The binder, a nanobody, covers a surface of a GIY-YIG domain-containing protein made up of a helix, the neighboring strands and the helical stretch near the C-terminus. What follows describes calculated structures and predicted shifts in binding, none of them measured.

Target sequence: MNWVVYMLKCNDSSIYTGISNNLNRRLVTHVNGNGSKYVRARLPFKLIYTEERLSRSKAIKREIEIKKLDKKNKELLVKSYNKKRSHNEYF

Starting nanobody: AVQLQASGGGFVQPGGSLRLSCAASGFTSRDYSMGWFRQAPGKEREFVSAIEKGDSDTYYADSVKGRFTISRDNSKNTVYLQMNSLRAEDTATYYCAATKELYAVAANLMDYWGQGTQVTVSS

Here is the predicted structure of the unmutated complex.
Amino acid sequence: MNWVVYMLKCNDSSIYTGISNNLNRRLVTHVNGNGSKYVRARLPFKLIYTEERLSRSKAIKREIEIKKLDKKNKELLVKSYNKKRSHNEYF
Amino acid sequence: AVQLQASGGGFVQPGGSLRLSCAASGFTSRDYSMGWFRQAPGKEREFVSAIEKGDSDTYYADSVKGRFTISRDNSKNTVYLQMNSLRAEDTATYYCAATKELYAVAANLMDYWGQGTQVTVSS
Repeated sequence: MNWVVYMLKCNDSSIYTGISNNLNRRLVTHVNGNGSKYVRARLPFKLIYTEERLSRSKAIKREIEIKKLDKKNKELLVKSYNKKRSHNEYF
Repeated sequence: AVQLQASGGGFVQPGGSLRLSCAASGFTSRDYSMGWFRQAPGKEREFVSAIEKGDSDTYYADSVKGRFTISRDNSKNTVYLQMNSLRAEDTATYYCAATKELYAVAANLMDYWGQGTQVTVSS
């Protein structure tokens, strides 16, 4: 039921944004080269950002917002995500 | 201190089987997503299989699906990879890894890595 907006950093350093209600399964699809043509052409990737949303429509809205950001602002989201992960998971 | 001890590698003929073990210490393995990754010489480390924290689901790369089975024995704090119908392309160093994150498929999010165990499939 929870939707996730996510970003992948591809092997050419470009950033792919997507949504899923089962991100682990979606990541397997990407790893196998059966995901988007964009990601398939740029394997391997890193998962650099996740953001939960309570509904598909809220996830779509957020995906659109993130796709409008330039690369620098996407990287600011990634930086805040990494800091939050380190504080919340271990401390 | 957290440690992951991978074992069970070896030499096997094509079509053979091996079982890898990943014993966890310093944390409860059920509270972590755990996975297996492999790396052949000159290649990038690649995802093989993962089991979600709480044993809620398992994932497999297409190249191993149907041949490999991941499992967890909570009483032994150990994750296993049963590898059947082995092929030459399965030859690699196999690494187990663990993360508090739900997303065990992403190697870059792993918190802990074990030392590798070598699997060699050759006639």

Numbering is sequential along each chain and follows no antibody scheme. Every candidate carries substitutions in the binder and is compared with the template, the best design so far, which at first is the starting nanobody.

The first candidate, p.Glu52Ser, p.Asp57Phe, p.Asn108Pro and p.Leu109Ile, is computed to be strongly unfavorable. In the template's CDR2, Glu52 hydrogen-bonds to target Asn24 and Asp57 forms a salt bridge with target Arg25. In CDR3, Asn108 bonds to the backbone of target Leu47, and Leu109 rests against that leucine. Phenylalanine and proline lack the groups for those polar links, but the candidate cannot be placed reliably, so the cause is uncertain.

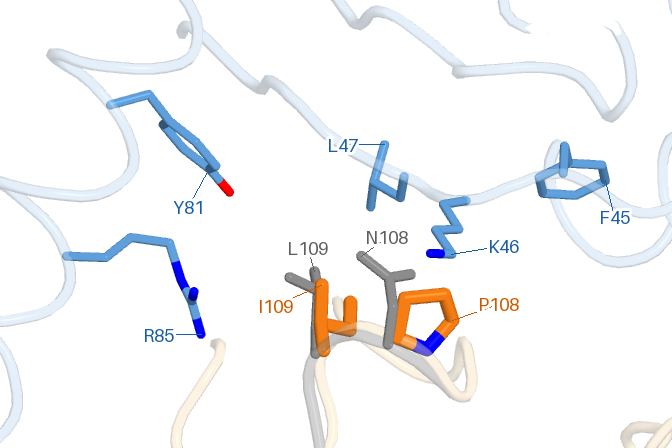
p.Asn108Pro and p.Leu109Ile are overlaid on the template's pose near target Lys46 and Leu47, with old side chains gray, new ones orange and target residues blue. Dashes in these pictures mark polar contacts in a single prediction; only those that persist from model to model count as bonds in the text.

Pairing p.Leu102Lys with p.Leu109Gly in CDR3 is computed to be unfavorable. Lys102 keeps the backbone hydrogen bond to target Asn24 and adds a salt bridge to the target's Glu52. Gly109 gives up target Leu47 and only grazes target Arg85, a loss that may outweigh the new charge pair.

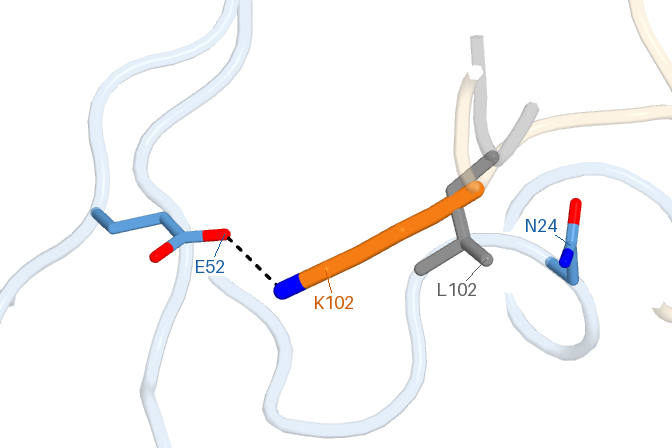
p.Leu102Lys is shown beside target Asn24 and Glu52.

Together, p.Tyr59Trp, p.Glu101Tyr, p.Tyr103Phe and p.Ala106Val are computed to be highly unfavorable. The template's Tyr59, in CDR2, lies across target Asn24, Arg25 and Val28. Its CDR3 pairs Glu101 with target Arg85, sets Tyr103 against target Leu23, Leu47 and Thr50, and fits Ala106 against Leu47. Added bulk could disturb this fit, though no dependable complex emerges to show it.

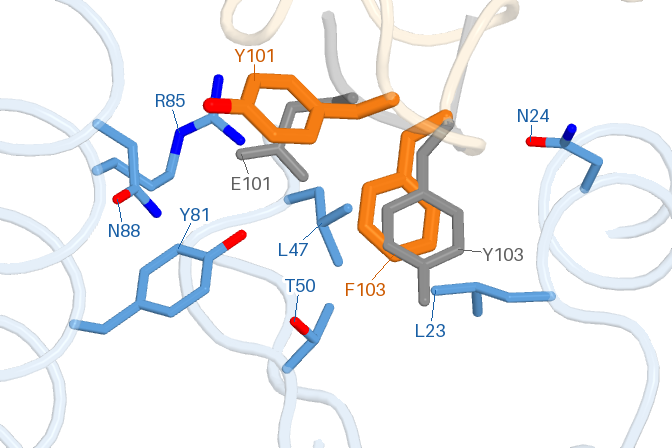
p.Tyr103Phe and p.Glu101Tyr appear with target Leu23, Leu47, Thr50 and Arg85.

On its own, p.Leu109Phe is computed to be unfavorable. The ring retains target Leu47 and reaches target Tyr81 and Arg85, while binder Val105 gains a backbone hydrogen bond to target Asn24. However, binder Glu101 and Asn108 stop packing against target Arg85 and Lys46, respectively, suggesting that the ring fits at its neighbors' expense.

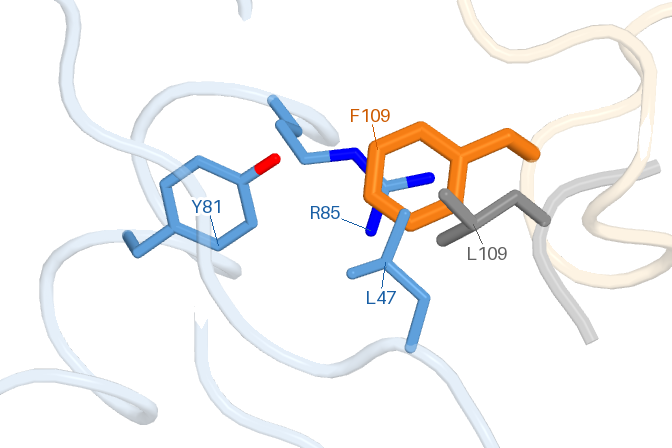
p.Leu109Phe is shown among target Leu47, Tyr81 and Arg85.

The substitution p.Tyr59Ser is computed to be strongly unfavorable. It removes the ring that covers Asn24, Arg25 and Val28 on the target helix, and the binder's placement becomes uncertain. Serine is probably too short to supply that surface.

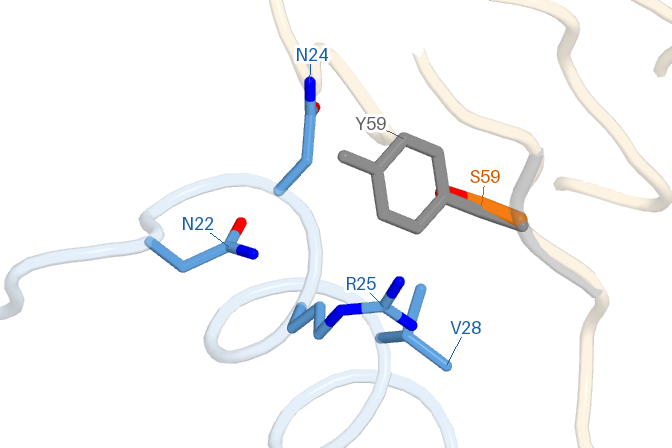
p.Tyr59Ser is overlaid on the template's pose by target Asn24, Arg25 and Val28.

With p.Glu101Trp and p.Leu102Thr, the computed effect is neutral. Trp101 loses the salt bridge but lies against target Arg85 and Asn88, and binder Leu109 now meets Arg85 too, so packing may compensate. Thr102 preserves the bond to target Asn24, which uses the binder's backbone. The template stays.

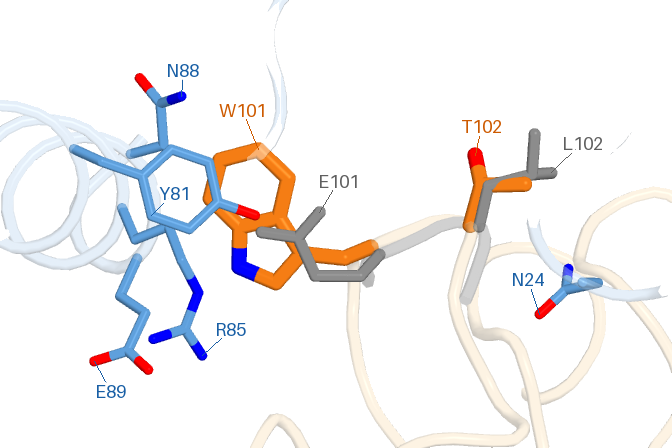
p.Glu101Trp and p.Leu102Thr appear with target Asn24, Arg85 and Asn88.

A candidate bearing p.Asp57Asn, p.Tyr59Lys, p.Glu101Asp and p.Asn108Leu is computed to be very unfavorable. It has no trustworthy binding geometry. Removing the acid that pairs with target Arg25 while adding a lysine nearby may cause repulsion, and leucine's side chain cannot hydrogen-bond to the backbone of target Leu47.

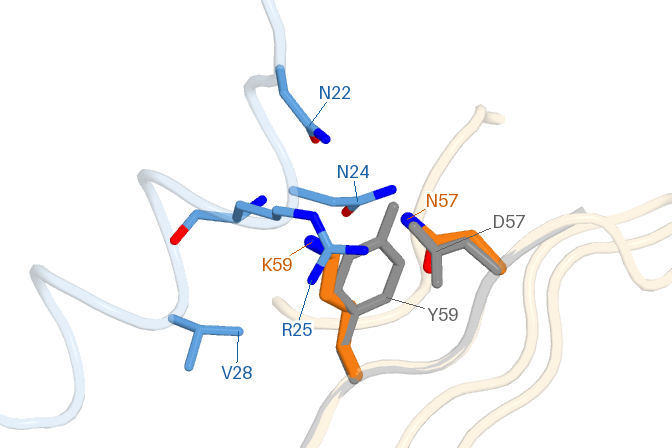
p.Tyr59Lys and p.Asp57Asn are overlaid on the template's pose near target Asn24, Arg25 and Val28.

The pair p.Leu109Thr and p.Asp111Pro is computed to be sharply unfavorable. Asp111 in CDR3 sits near the like-charged target Glu89, so removing it might seem helpful, yet the complex becomes ill defined. Proline may distort the loop, and threonine offers target Leu47 less hydrophobic surface.

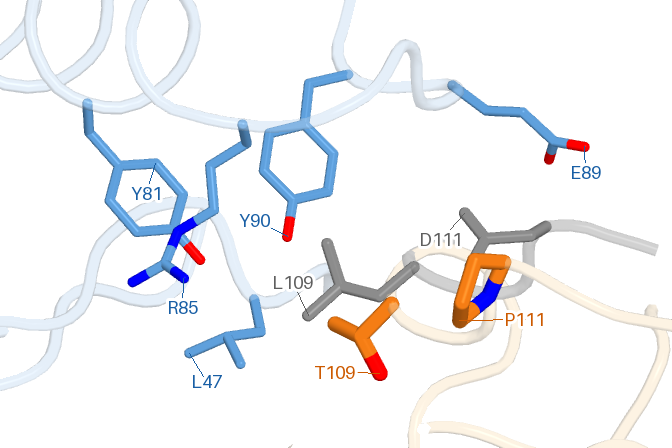
p.Leu109Thr and p.Asp111Pro are shown with target Leu47, Arg85 and Glu89.

Combining p.Lys53Arg, p.Asp55Gly, p.Ala104Pro and p.Leu109Phe is computed to be favorable, and all four enter the template. CDR2 positions 53 and 55 have no lasting target contact before or after. Pro104 loses alanine's backbone bond to target Asn24 and merely brushes it. Phe109 again extends from target Leu47 to Tyr81 and Arg85, while binder Glu101 loses its packing on Arg85. Since p.Leu109Phe alone is unfavorable, its companions appear to matter, perhaps by shaping the loops; the contacts do not explain the gain.

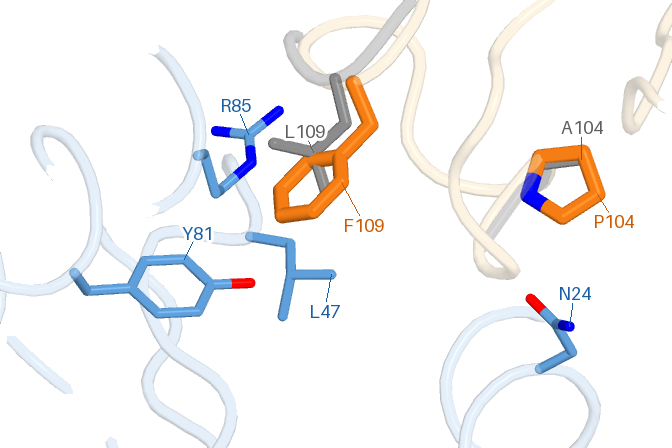
p.Leu109Phe and p.Ala104Pro appear with target Asn24, Leu47, Tyr81 and Arg85.

Next, p.Glu101Ser is computed to be favorable and is carried forward. The salt bridge to target Arg85 gives way to contact with Phe91 at the target's C-terminus. With binder Phe109 already against Arg85, a small neutral residue may fit this corner more easily.

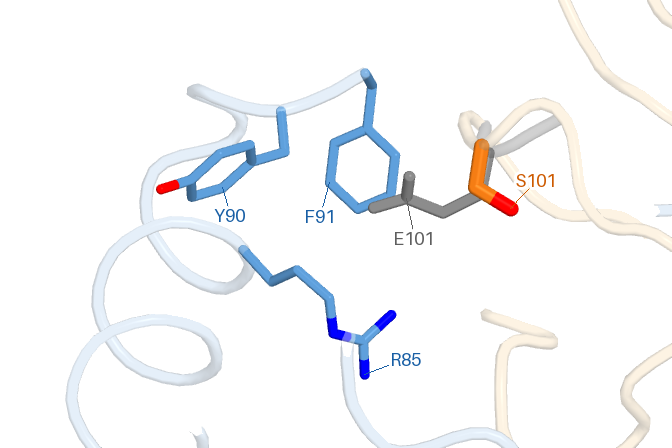
p.Glu101Ser is shown beside target Arg85, Tyr90 and Phe91.

For p.Tyr59Trp, p.Ser101Glu, p.Pro104Leu and p.Val105Gly, the computed result is strongly unfavorable. The set reverses the preceding substitution, removes proline's constraint and strips away the valine that touches target Asn24, Leu27 and Val28. Without a credible pose, these effects cannot be separated from that of the larger ring at 59.

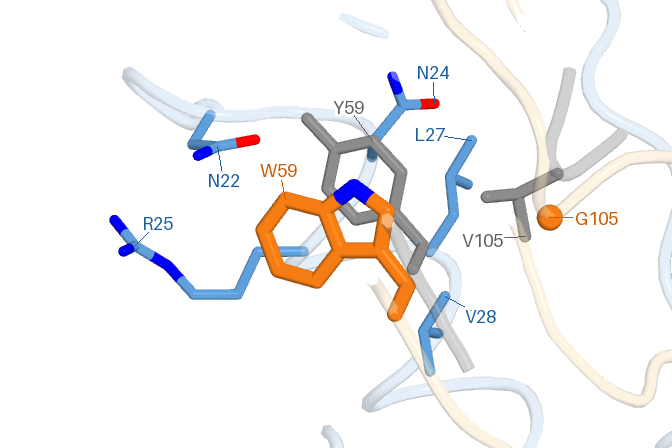
p.Tyr59Trp and p.Val105Gly appear with target Asn24, Arg25, Leu27 and Val28.

Introducing p.Glu52Ala and p.Leu102Tyr leaves predicted binding about the same, and neither is kept. Ala52 drops the hydrogen bond to target Asn24, whereas Tyr102 maintains its backbone bond there. The binder's framework Asp62 also loses a backbone bond with target Asn32. Both lost bonds seem dispensable in this setting.

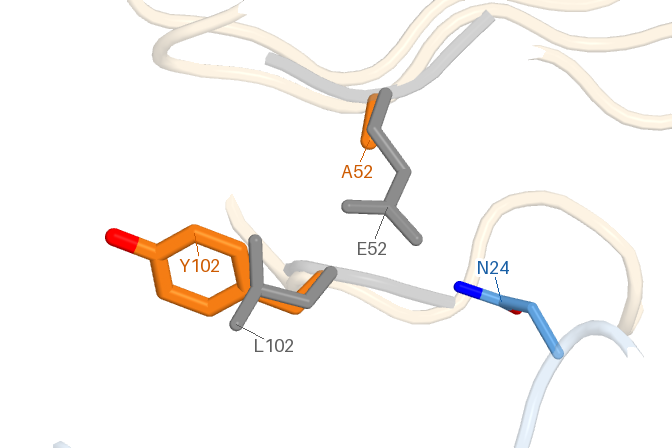
p.Leu102Tyr and p.Glu52Ala are shown with target Asn24.

In CDR1, p.Arg30Ser is computed to be neutral. Neither side chain engages the target consistently, which fits the result, and the template is unchanged.

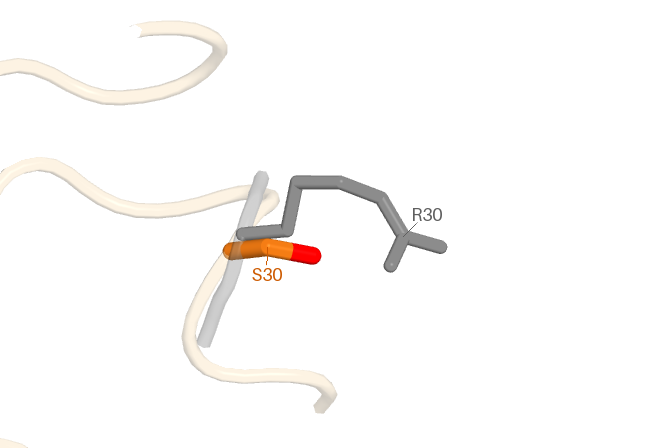
p.Arg30Ser is shown with no target residue near enough to draw.

The set p.Tyr59Gln, p.Leu102Asn, p.Tyr103Val and p.Phe109Trp is computed to be highly unfavorable. Gln59 keeps target Asn24 but loses Arg25, Val103 keeps target Leu23 and Leu47 but loses Thr50, and Asn102 retains the backbone bond. Trp109 adds contact with target Thr50 and a hydrogen bond to the Leu47 backbone. These additions may fail to offset the lost tyrosine rings, or the larger indole may itself strain the fit.

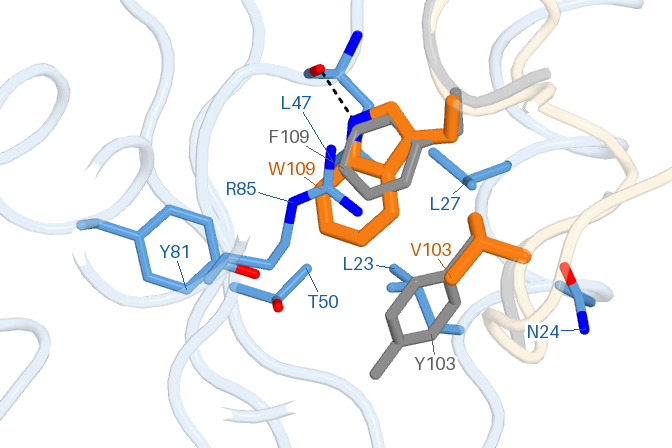
p.Phe109Trp and p.Tyr103Val appear among target Leu23, Leu47, Thr50 and Tyr81.

By itself, p.Tyr59Asn is computed to make little difference and is not adopted. Tyr59 in this template touches target Asn24 and Arg25; asparagine reaches only Asn24, and binder Asp62 loses its backbone bond with target Asn32. The contrast with p.Tyr59Ser could reflect asparagine's greater length or a template less dependent on this position.

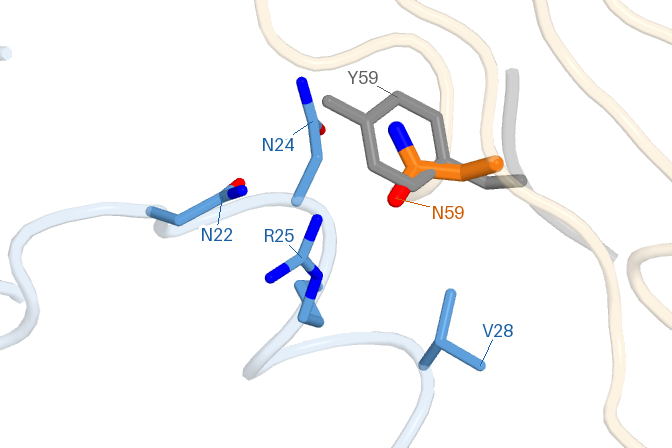
p.Tyr59Asn is shown near target Asn24, Arg25 and Val28.

Making p.Tyr103Met together with p.Asn108Tyr is computed to be very unfavorable. Both positions face the target's strands. Methionine lacks the flat ring that meets target Leu47 and Thr50, and tyrosine may be too bulky for asparagine's place by target Lys46. The prediction settles on no clear arrangement, so either could be responsible.

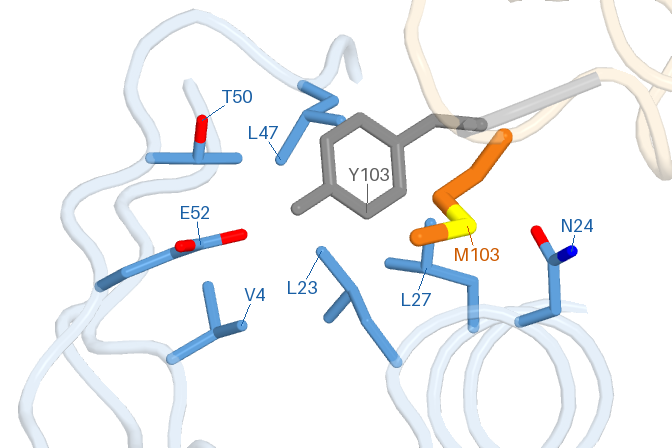
p.Tyr103Met appears with target Leu23, Leu47 and Thr50.

The candidate with p.Ser29Val and p.Leu102Lys is computed to be favorable and becomes the template. Position 29, in CDR1, makes no persistent target contact in either form. Lys102 keeps the backbone bond to target Asn24 and gains a salt bridge to target Glu52, while the binder's own Glu52 loses its bond to Asn24. The bridge is a plausible source of the gain, possibly masked earlier by p.Leu109Gly, but lysine is never tested alone.

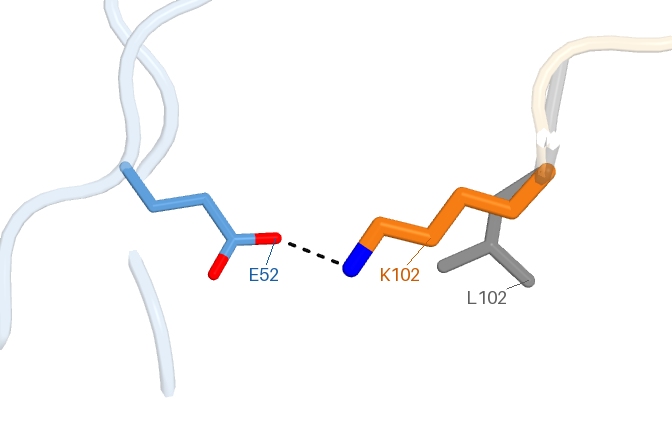
p.Leu102Lys is shown beside target Glu52.

Jointly, p.Glu52Met, p.Tyr59Arg, p.Tyr103Trp and p.Val105Pro are computed to be strongly unfavorable. Binder Glu52 only skims target Asn24 by now, but arginine at 59 could repel target Arg25, tryptophan could crowd target Leu23 and Leu47, and proline could bend the loop away from target Leu27 and Val28. The modelled complex is too uncertain to distinguish these explanations.

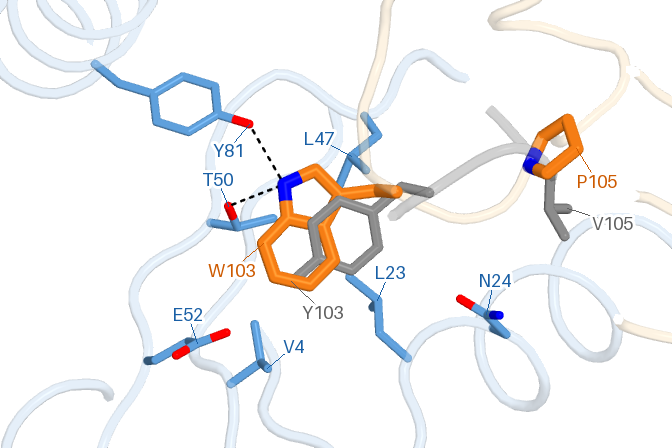
p.Tyr103Trp and p.Val105Pro appear with target Leu23, Asn24, Leu47 and Thr50.

The best design overall carries p.Ser29Val, p.Lys53Arg, p.Asp55Gly, p.Glu101Ser, p.Leu102Lys, p.Ala104Pro and p.Leu109Phe. It is computed to be far more favorable than the starting nanobody, with a confidently modelled interface.

Final sequence: AVQLQASGGGFVQPGGSLRLSCAASGFTVRDYSMGWFRQAPGKEREFVSAIERGGSDTYYADSVKGRFTISRDNSKNTVYLQMNSLRAEDTATYYCAATKSKYPVAANFMDYWGQGTQVTVSS

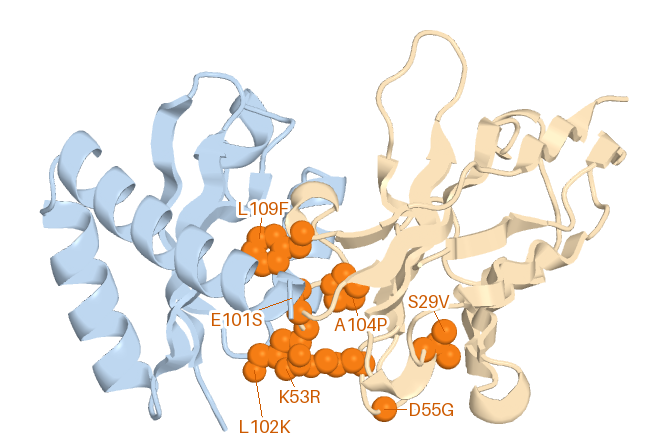
The final complex is shown with the target pale blue, the binder pale orange and side chains that differ from the start as orange spheres.

The predictions favor a binder whose CDR3 covers the target's hydrophobic Leu23, Leu27, Val28 and Leu47, using tyrosine at 103, valine at 105 and alanine at 106, with asparagine at 108 bonding to the strand backbone. These residues are only replaced in combinations, so their individual importance is inferred. Position 109 appears to need a sizable hydrophobic side chain, although phenylalanine is favored only alongside Arg53, Gly55 and Pro104. In that setting, the predictions prefer a small serine at 101 and, together with Val29, a lysine at 102 that reaches target Glu52 while its backbone holds target Asn24.

Outside CDR3, the favored design keeps Tyr59 on the target helix, with asparagine tolerated in a later template. The unvaried framework residues Phe47 and Asp62 complete the interface, the former against target Val28 and the latter bonding to target Asn32 and Asn34. The predictions argue against serine at 59, and against combinations that put a positive charge near target Arg25, shrink 109 to glycine or threonine, or replace the binder's Tyr103, Val105 or Asn108.